# Tuning an antibody against a Novosphingobium DUF4019 protein

The target is a DUF4019 domain-containing protein from Novosphingobium, possibly just one domain of it. Its site combines strands with nearby loops and a helical stretch, and the binder is an antibody Fv.

Target: MEYLGSGPIDWLCSAEAFLALVDRDDWAASWQATHKSFQLLNTVDWWAKASEGVRGRVGKPITRRLEKVDFTPAPPNGYWTVTFKARYAKAGDVTETLQMASEDGGWKVTAITVE

Starting binder: VH: EVQLQESGPSLVKPSQTLSLTCSVTGDSVTNGYWSWIRKFPGNKLEYMGYINYKGYTYYHPSLKSRISITRDTSKNQYYLQLNSVTTEDTATYYCAREFDFYWGQGTSVTVSS VL: DIVLTQSPATLSVTPGDSVSLSCRASQSVILLLHWYQQKSHESPRLLIKYATNRVSGIPSRFSGSGSGTDFTLSINSVETEDFGMYFCQQITQDPTTFGGGTKLEIK

All structures and binding outcomes here come from computation, and none has been measured. Numbering runs sequentially along each chain rather than following an antibody scheme. Each mutant is built on and compared with the template, meaning the best design so far.

## 1. Light-chain L31M/K49N

Light-chain Leu31 rests against target Leu66, Lys68 and Val69, while framework Lys49 forms a salt bridge with target Asp70. What happens with methionine and asparagine in their places?

Result: Predicted affinity decreases sharply, and the template stays. The mutant has no reliable pose. Asparagine cannot make the salt bridge, a plausible cost, but either swap could be responsible.

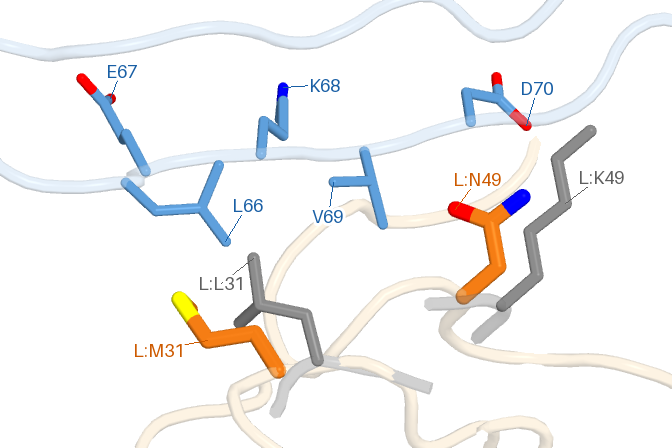
Light-chain L31M/K49N is laid onto the template's pose near target Leu66 to Asp70, with old side chains gray, new ones orange and target residues blue. Dashes in these pictures mark polar contacts in a single prediction; a bond that most other predictions lack is treated as absent in the text.

## 2. Light-chain L31E/L32R

Beside light-chain Leu31 and its strand contacts, Leu32 touches target Trp11 and Trp80. How do charged side chains fare at these two positions?

Result: The pair is predicted to be very harmful and is dropped. The model cannot place the mutant with confidence. Burying charges against largely nonpolar surfaces is probably costly, though the swaps are not separated.

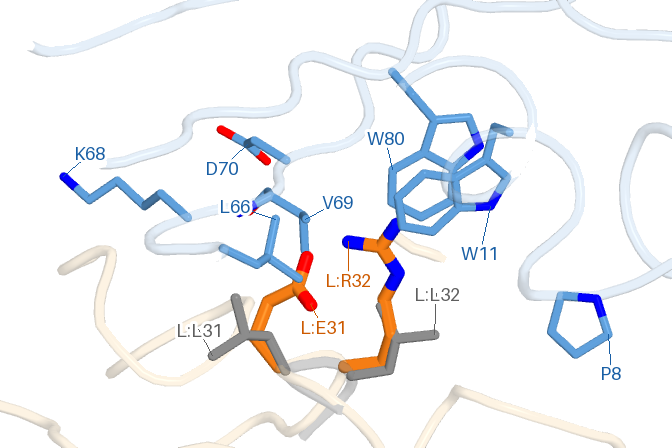
Light-chain L31E/L32R is overlaid on the template's pose near target Trp11, Leu66, Lys68, Val69 and Trp80.

## 3. Heavy-chain K54R with light-chain D94Y

Neither heavy-chain Lys54 in CDR-H2 nor light-chain Asp94 in CDR-L3 touches the target steadily. What do arginine and tyrosine do here?

Result: Predicted affinity increases, and this mutant becomes the template. Heavy-chain Arg54 reaches target Gly105, and light-chain Tyr94 meets target Pro8. The pose shifts, bringing heavy-chain Asn31, Gly32 and Phe99 to target Pro76, Asn77 and Trp80, respectively. Light-chain Ile30 leaves target Ile9 and Leu12, and light-chain Leu31 leaves target Val69. The new loop contacts probably outweigh these losses, but neither swap can claim the credit alone.

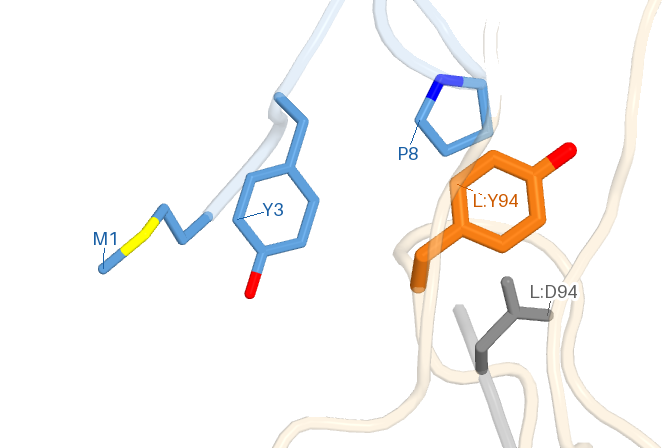
Light-chain D94Y is shown with target Met1, Tyr3 and Pro8.

## 4. Heavy-chain F99Y

Heavy-chain Phe99 in CDR-H3 lies against target Phe71 and Trp80. What difference does a hydroxyl on its ring make?

Result: The swap is predicted to be harmful, so phenylalanine stays. Tyrosine keeps target Phe71 but trades Trp80 for Pro73. The pose moves, and although light-chain Asn53 picks up target Lys68, the heavy chain loses target Pro76, Asn77 and Gly105. The polar tip may fit poorly in this aromatic patch.

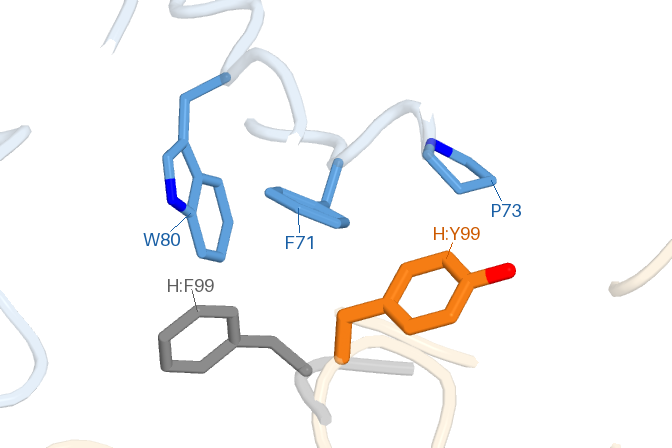
Heavy-chain F99Y is shown with target Phe71, Pro73 and Trp80.

## 5. Light-chain L32M

In the current template, light-chain Leu32 contacts target Ile9 and Trp11. How does an unbranched methionine compare?

Result: Methionine is predicted to be helpful and joins the template. It keeps those contacts and also reaches target Trp80. Its longer, flexible, nonpolar side chain probably fills the space by the tryptophans better.

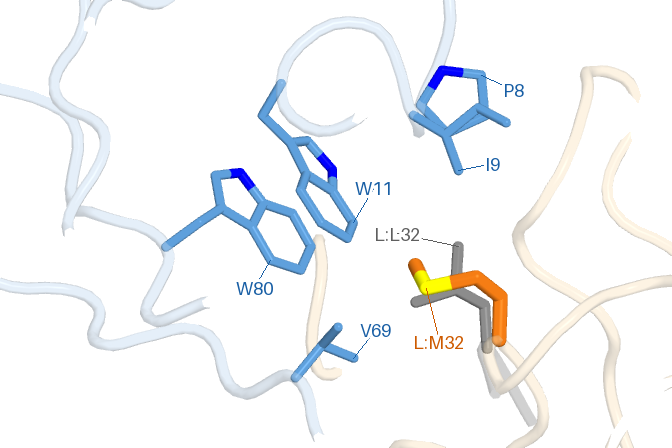
Light-chain L32M is shown with target Pro8, Ile9, Trp11, Val69 and Trp80.

## 6. Heavy-chain F99V

Heavy-chain Phe99 now touches target Pro8 as well as Phe71 and Trp80. What follows if it becomes a small, branched valine?

Result: Predicted affinity decreases, and the swap is set aside. Valine retains target Phe71 and Trp80 but misses Pro8, and heavy-chain contacts with target Pro76, Asn77 and Gly105 disappear. Taken with tyrosine, this suggests that the position needs both bulk and a nonpolar tip.

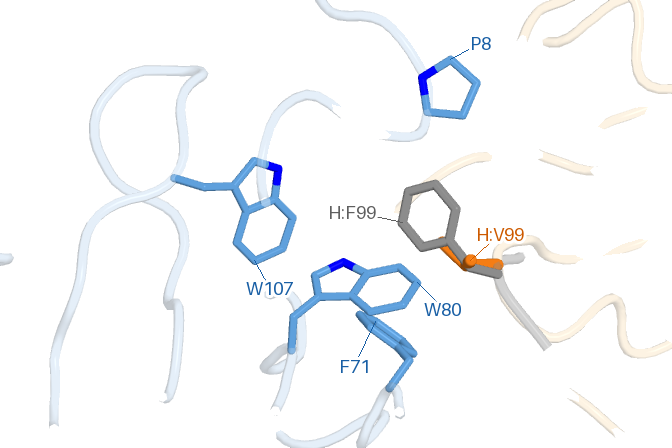
Heavy-chain F99V is shown with target Pro8, Phe71, Trp80 and Trp107.

## 7. Heavy-chain R54D

Heavy-chain Arg54 leans on target Gly105. What is the effect of a short side chain with the opposite charge?

Result: A large drop in predicted affinity keeps arginine in the template. Aspartate makes no steady contact, and heavy-chain Phe99 loses target Pro8. Heavy-chain Asp100 also moves away from the like charge of target Asp70, without rescuing the mutant. Lost reach and repulsion from target Asp104, next to Gly105, may both contribute.

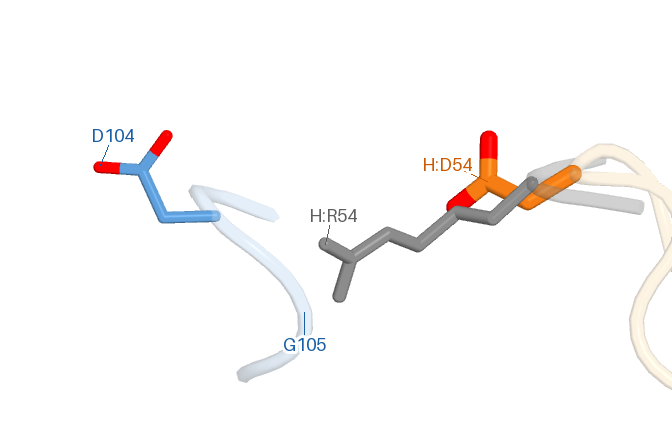
Heavy-chain R54D is shown with target Asp104 and Gly105.

## 8. Heavy-chain Y53T with light-chain Y50W

Heavy-chain Tyr53 touches target Asn77, and light-chain Tyr50 in CDR-L2 covers target Val69, Asp70, Phe71 and Trp80. What comes of shrinking the first and enlarging the second?

Result: Together the swaps are predicted to be very harmful, and neither is kept. Threonine still touches target Asn77 and adds a hydrogen bond to it, while tryptophan keeps its predecessor's partners. Heavy-chain Arg54 loses target Gly105, but the contacts do not explain so large a decline.

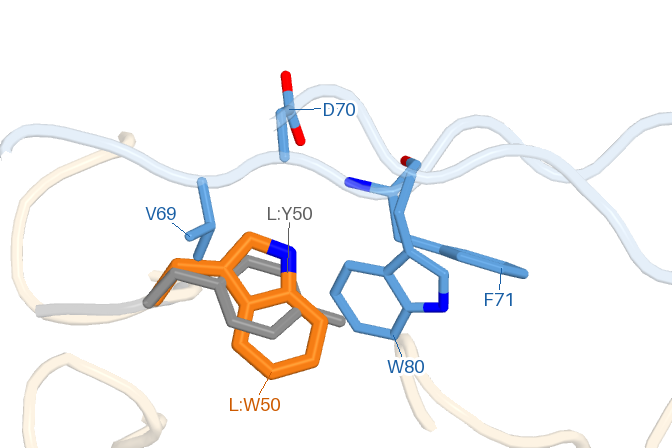
Light-chain Y50W is shown with target Val69, Asp70, Phe71 and Trp80.

## 9. Heavy-chain Y50N with light-chain M32Q

Heavy-chain Tyr50 has no steady target contact, whereas light-chain Met32 meets target Ile9, Trp11 and Trp80. How does the interface respond to an amide at each position?

Result: Predicted affinity decreases steeply, leaving the template unchanged. Asparagine also stays off the target, glutamine loses target Trp80, and heavy-chain Gly32 loses its backbone hydrogen bond to target Asn77. Glutamine may be too polar here, though removing the heavy-chain ring could also unsettle the binder.

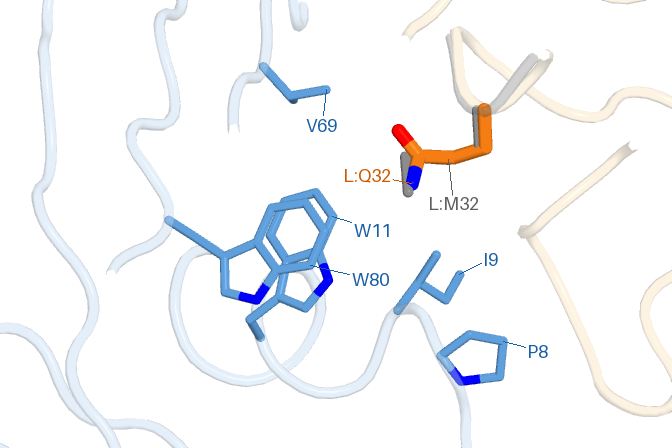
Light-chain M32Q is shown with target Pro8, Ile9, Trp11, Val69 and Trp80.

## 10. Light-chain T96F

Light-chain Thr96 in CDR-L3 makes no lasting contact with the target. What changes with a phenyl ring in its place?

Result: Predicted affinity increases, making this the new template. The ring settles on target Pro8, and the favorable stacking of aromatics on proline is a likely reason. Heavy-chain Asn31 gains target Pro75, heavy-chain Tyr53 gains target Pro76, and the backbone hydrogen bond of heavy-chain Gly32 moves from target Asn77 to the Pro76 backbone. Meanwhile, heavy-chain Arg54 and Phe99 slip from target Gly105 and Pro8, respectively.

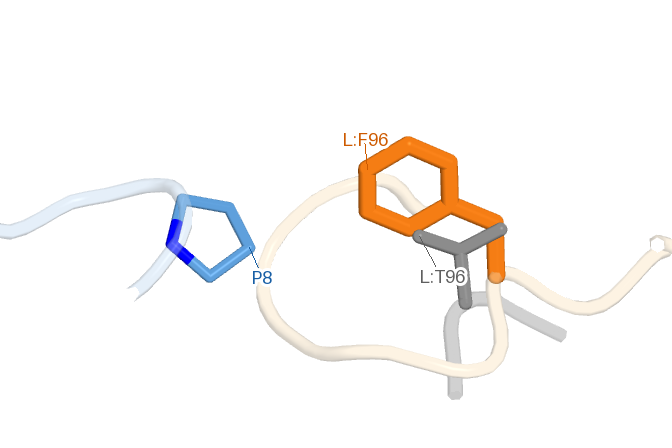
Light-chain T96F is shown with target Pro8.

## 11. Light-chain Y50E

Light-chain Tyr50 still spans target Val69, Asp70, Phe71 and Trp80. How does glutamate behave on this surface?

Result: The swap is predicted to be very harmful and is discarded. No dependable pose emerges. Glutamate removes the ring and would put a negative charge near target Asp70, and both probably count against it.

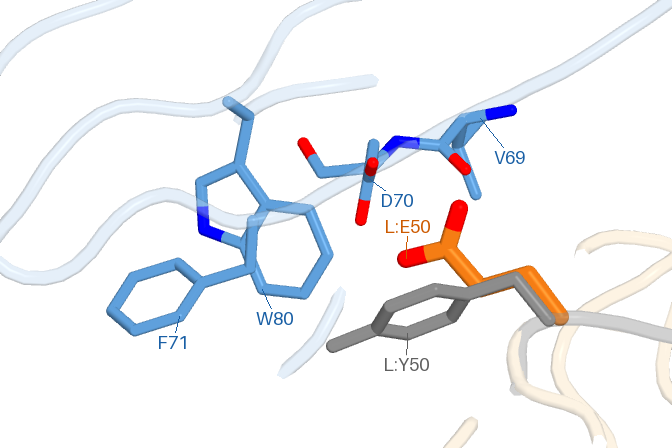
Light-chain Y50E is laid onto the template's pose beside target Val69, Asp70, Phe71 and Trp80.

## 12. Heavy-chain N31D

Heavy-chain Asn31 in CDR-H1 sits against target Pro75 and Pro76. What does aspartate, similar in shape but charged, do there?

Result: Predicted affinity falls a long way, so asparagine remains. The pose shifts and aspartate has no steady partner. Heavy-chain Gly32 and Tyr53 let go of target Pro76, and light-chain Ile30 loses target Ile9. The prolines probably offer a charge nothing to make up for shedding water.

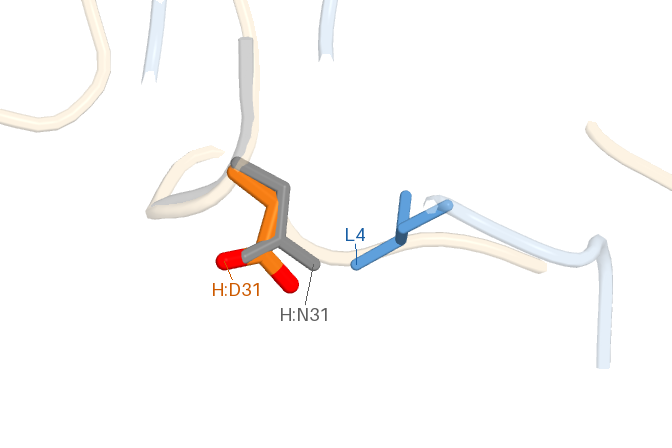
Heavy-chain N31D is shown near target Leu4, with the old binder laid onto the new pose.

## 13. Light-chain Y50N

With light-chain Tyr50 in place over target Val69, Asp70, Phe71 and Trp80, what would a small, neutral asparagine do instead?

Result: Predicted affinity decreases greatly, and tyrosine is retained. The mutant's placement is again uncertain. Since asparagine is uncharged, repulsion cannot be the whole story at this position, and the broad ring itself seems to matter.

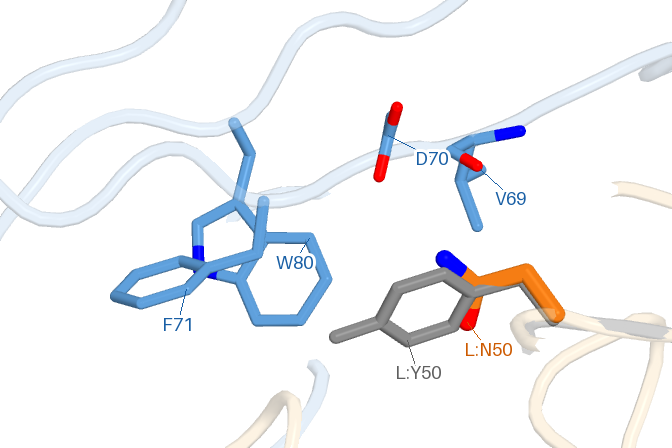
Light-chain Y50N is overlaid on the template's pose beside target Val69, Asp70, Phe71 and Trp80.

## 14. Heavy-chain Y59F with light-chain M32V

Heavy-chain Tyr59 has no steady target partner, while light-chain Met32 touches target Ile9, Trp11 and Trp80. What happens when the first loses its hydroxyl and the second becomes shorter?

Result: The combination is predicted to be very harmful and is not carried forward. Phenylalanine stays clear of the target, and valine keeps only target Trp11. Light-chain Thr92 picks up target Ile9, but the heavy chain loses target Pro75 and Pro76. Valine's short reach is a likely cause, although its effect is not isolated.

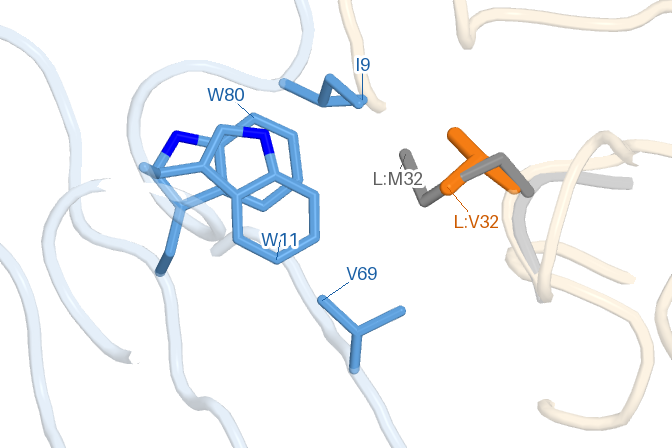
Light-chain M32V is shown with target Ile9, Trp11, Val69 and Trp80.

## 15. Heavy-chain R54N

Heavy-chain Arg54 now only grazes target Gly105. How does asparagine compare with it?

Result: Predicted affinity decreases, and arginine stays. Asparagine makes no steady contact, and neighboring heavy-chain Tyr53 loses target Pro76. The penalty is milder than aspartate's on an earlier template, which would fit a preference for length or positive charge near this acidic target loop.

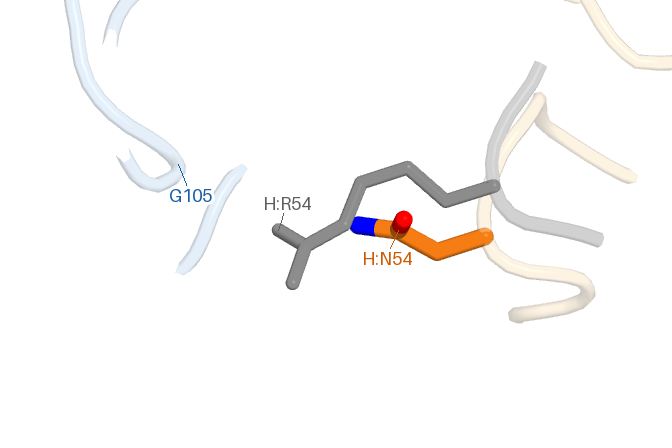
Heavy-chain R54N is shown with target Gly105.

## The best design

The best design carries heavy-chain K54R and light-chain L32M/D94Y/T96F. Its predicted affinity is far higher than that of the start, and its interface is modelled with confidence.

Final binder: VH: EVQLQESGPSLVKPSQTLSLTCSVTGDSVTNGYWSWIRKFPGNKLEYMGYINYRGYTYYHPSLKSRISITRDTSKNQYYLQLNSVTTEDTATYYCAREFDFYWGQGTSVTVSS VL: DIVLTQSPATLSVTPGDSVSLSCRASQSVILMLHWYQQKSHESPRLLIKYATNRVSGIPSRFSGSGSGTDFTLSINSVETEDFGMYFCQQITQYPFTFGGGTKLEIK

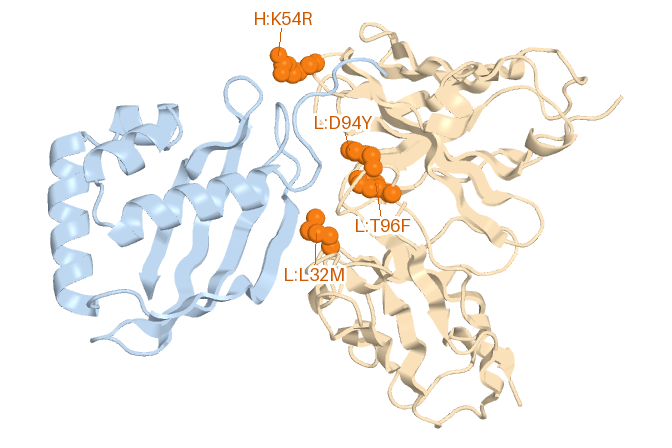
The whole final complex shows the target in pale blue, the binder in pale orange and the side chains that differ from the start as orange spheres.

## What this target wants

The predictions favor a well-packed aromatic core, with light-chain Tyr50 over target Val69 to Phe71 and Trp80, and heavy-chain Phe99 against target Phe71 and Trp80. Next to it, light-chain position 32 does best with a long, flexible, nonpolar methionine reaching target Ile9, Trp11 and Trp80. Light-chain Leu31, Lys49 and Asn53 line the target strand, with Lys49 pairing with target Asp70, though none is tested alone.

At the edges, the predictions favor rings on target prolines: light-chain Phe96 and Tyr94 on Pro8, and heavy-chain Tyr53 on Pro76. Tyr94 arrives only as part of a pair. Heavy-chain position 31 prefers neutral asparagine to aspartate, and heavy-chain position 54 prefers arginine despite its faint contact.

They disfavor acidic residues at heavy-chain positions 31 and 54 and light-chain position 50, removing the ring at light-chain position 50, and shrinking or hydroxylating heavy-chain Phe99. Paired swaps also caution against short, polar or charged residues at light-chain position 32.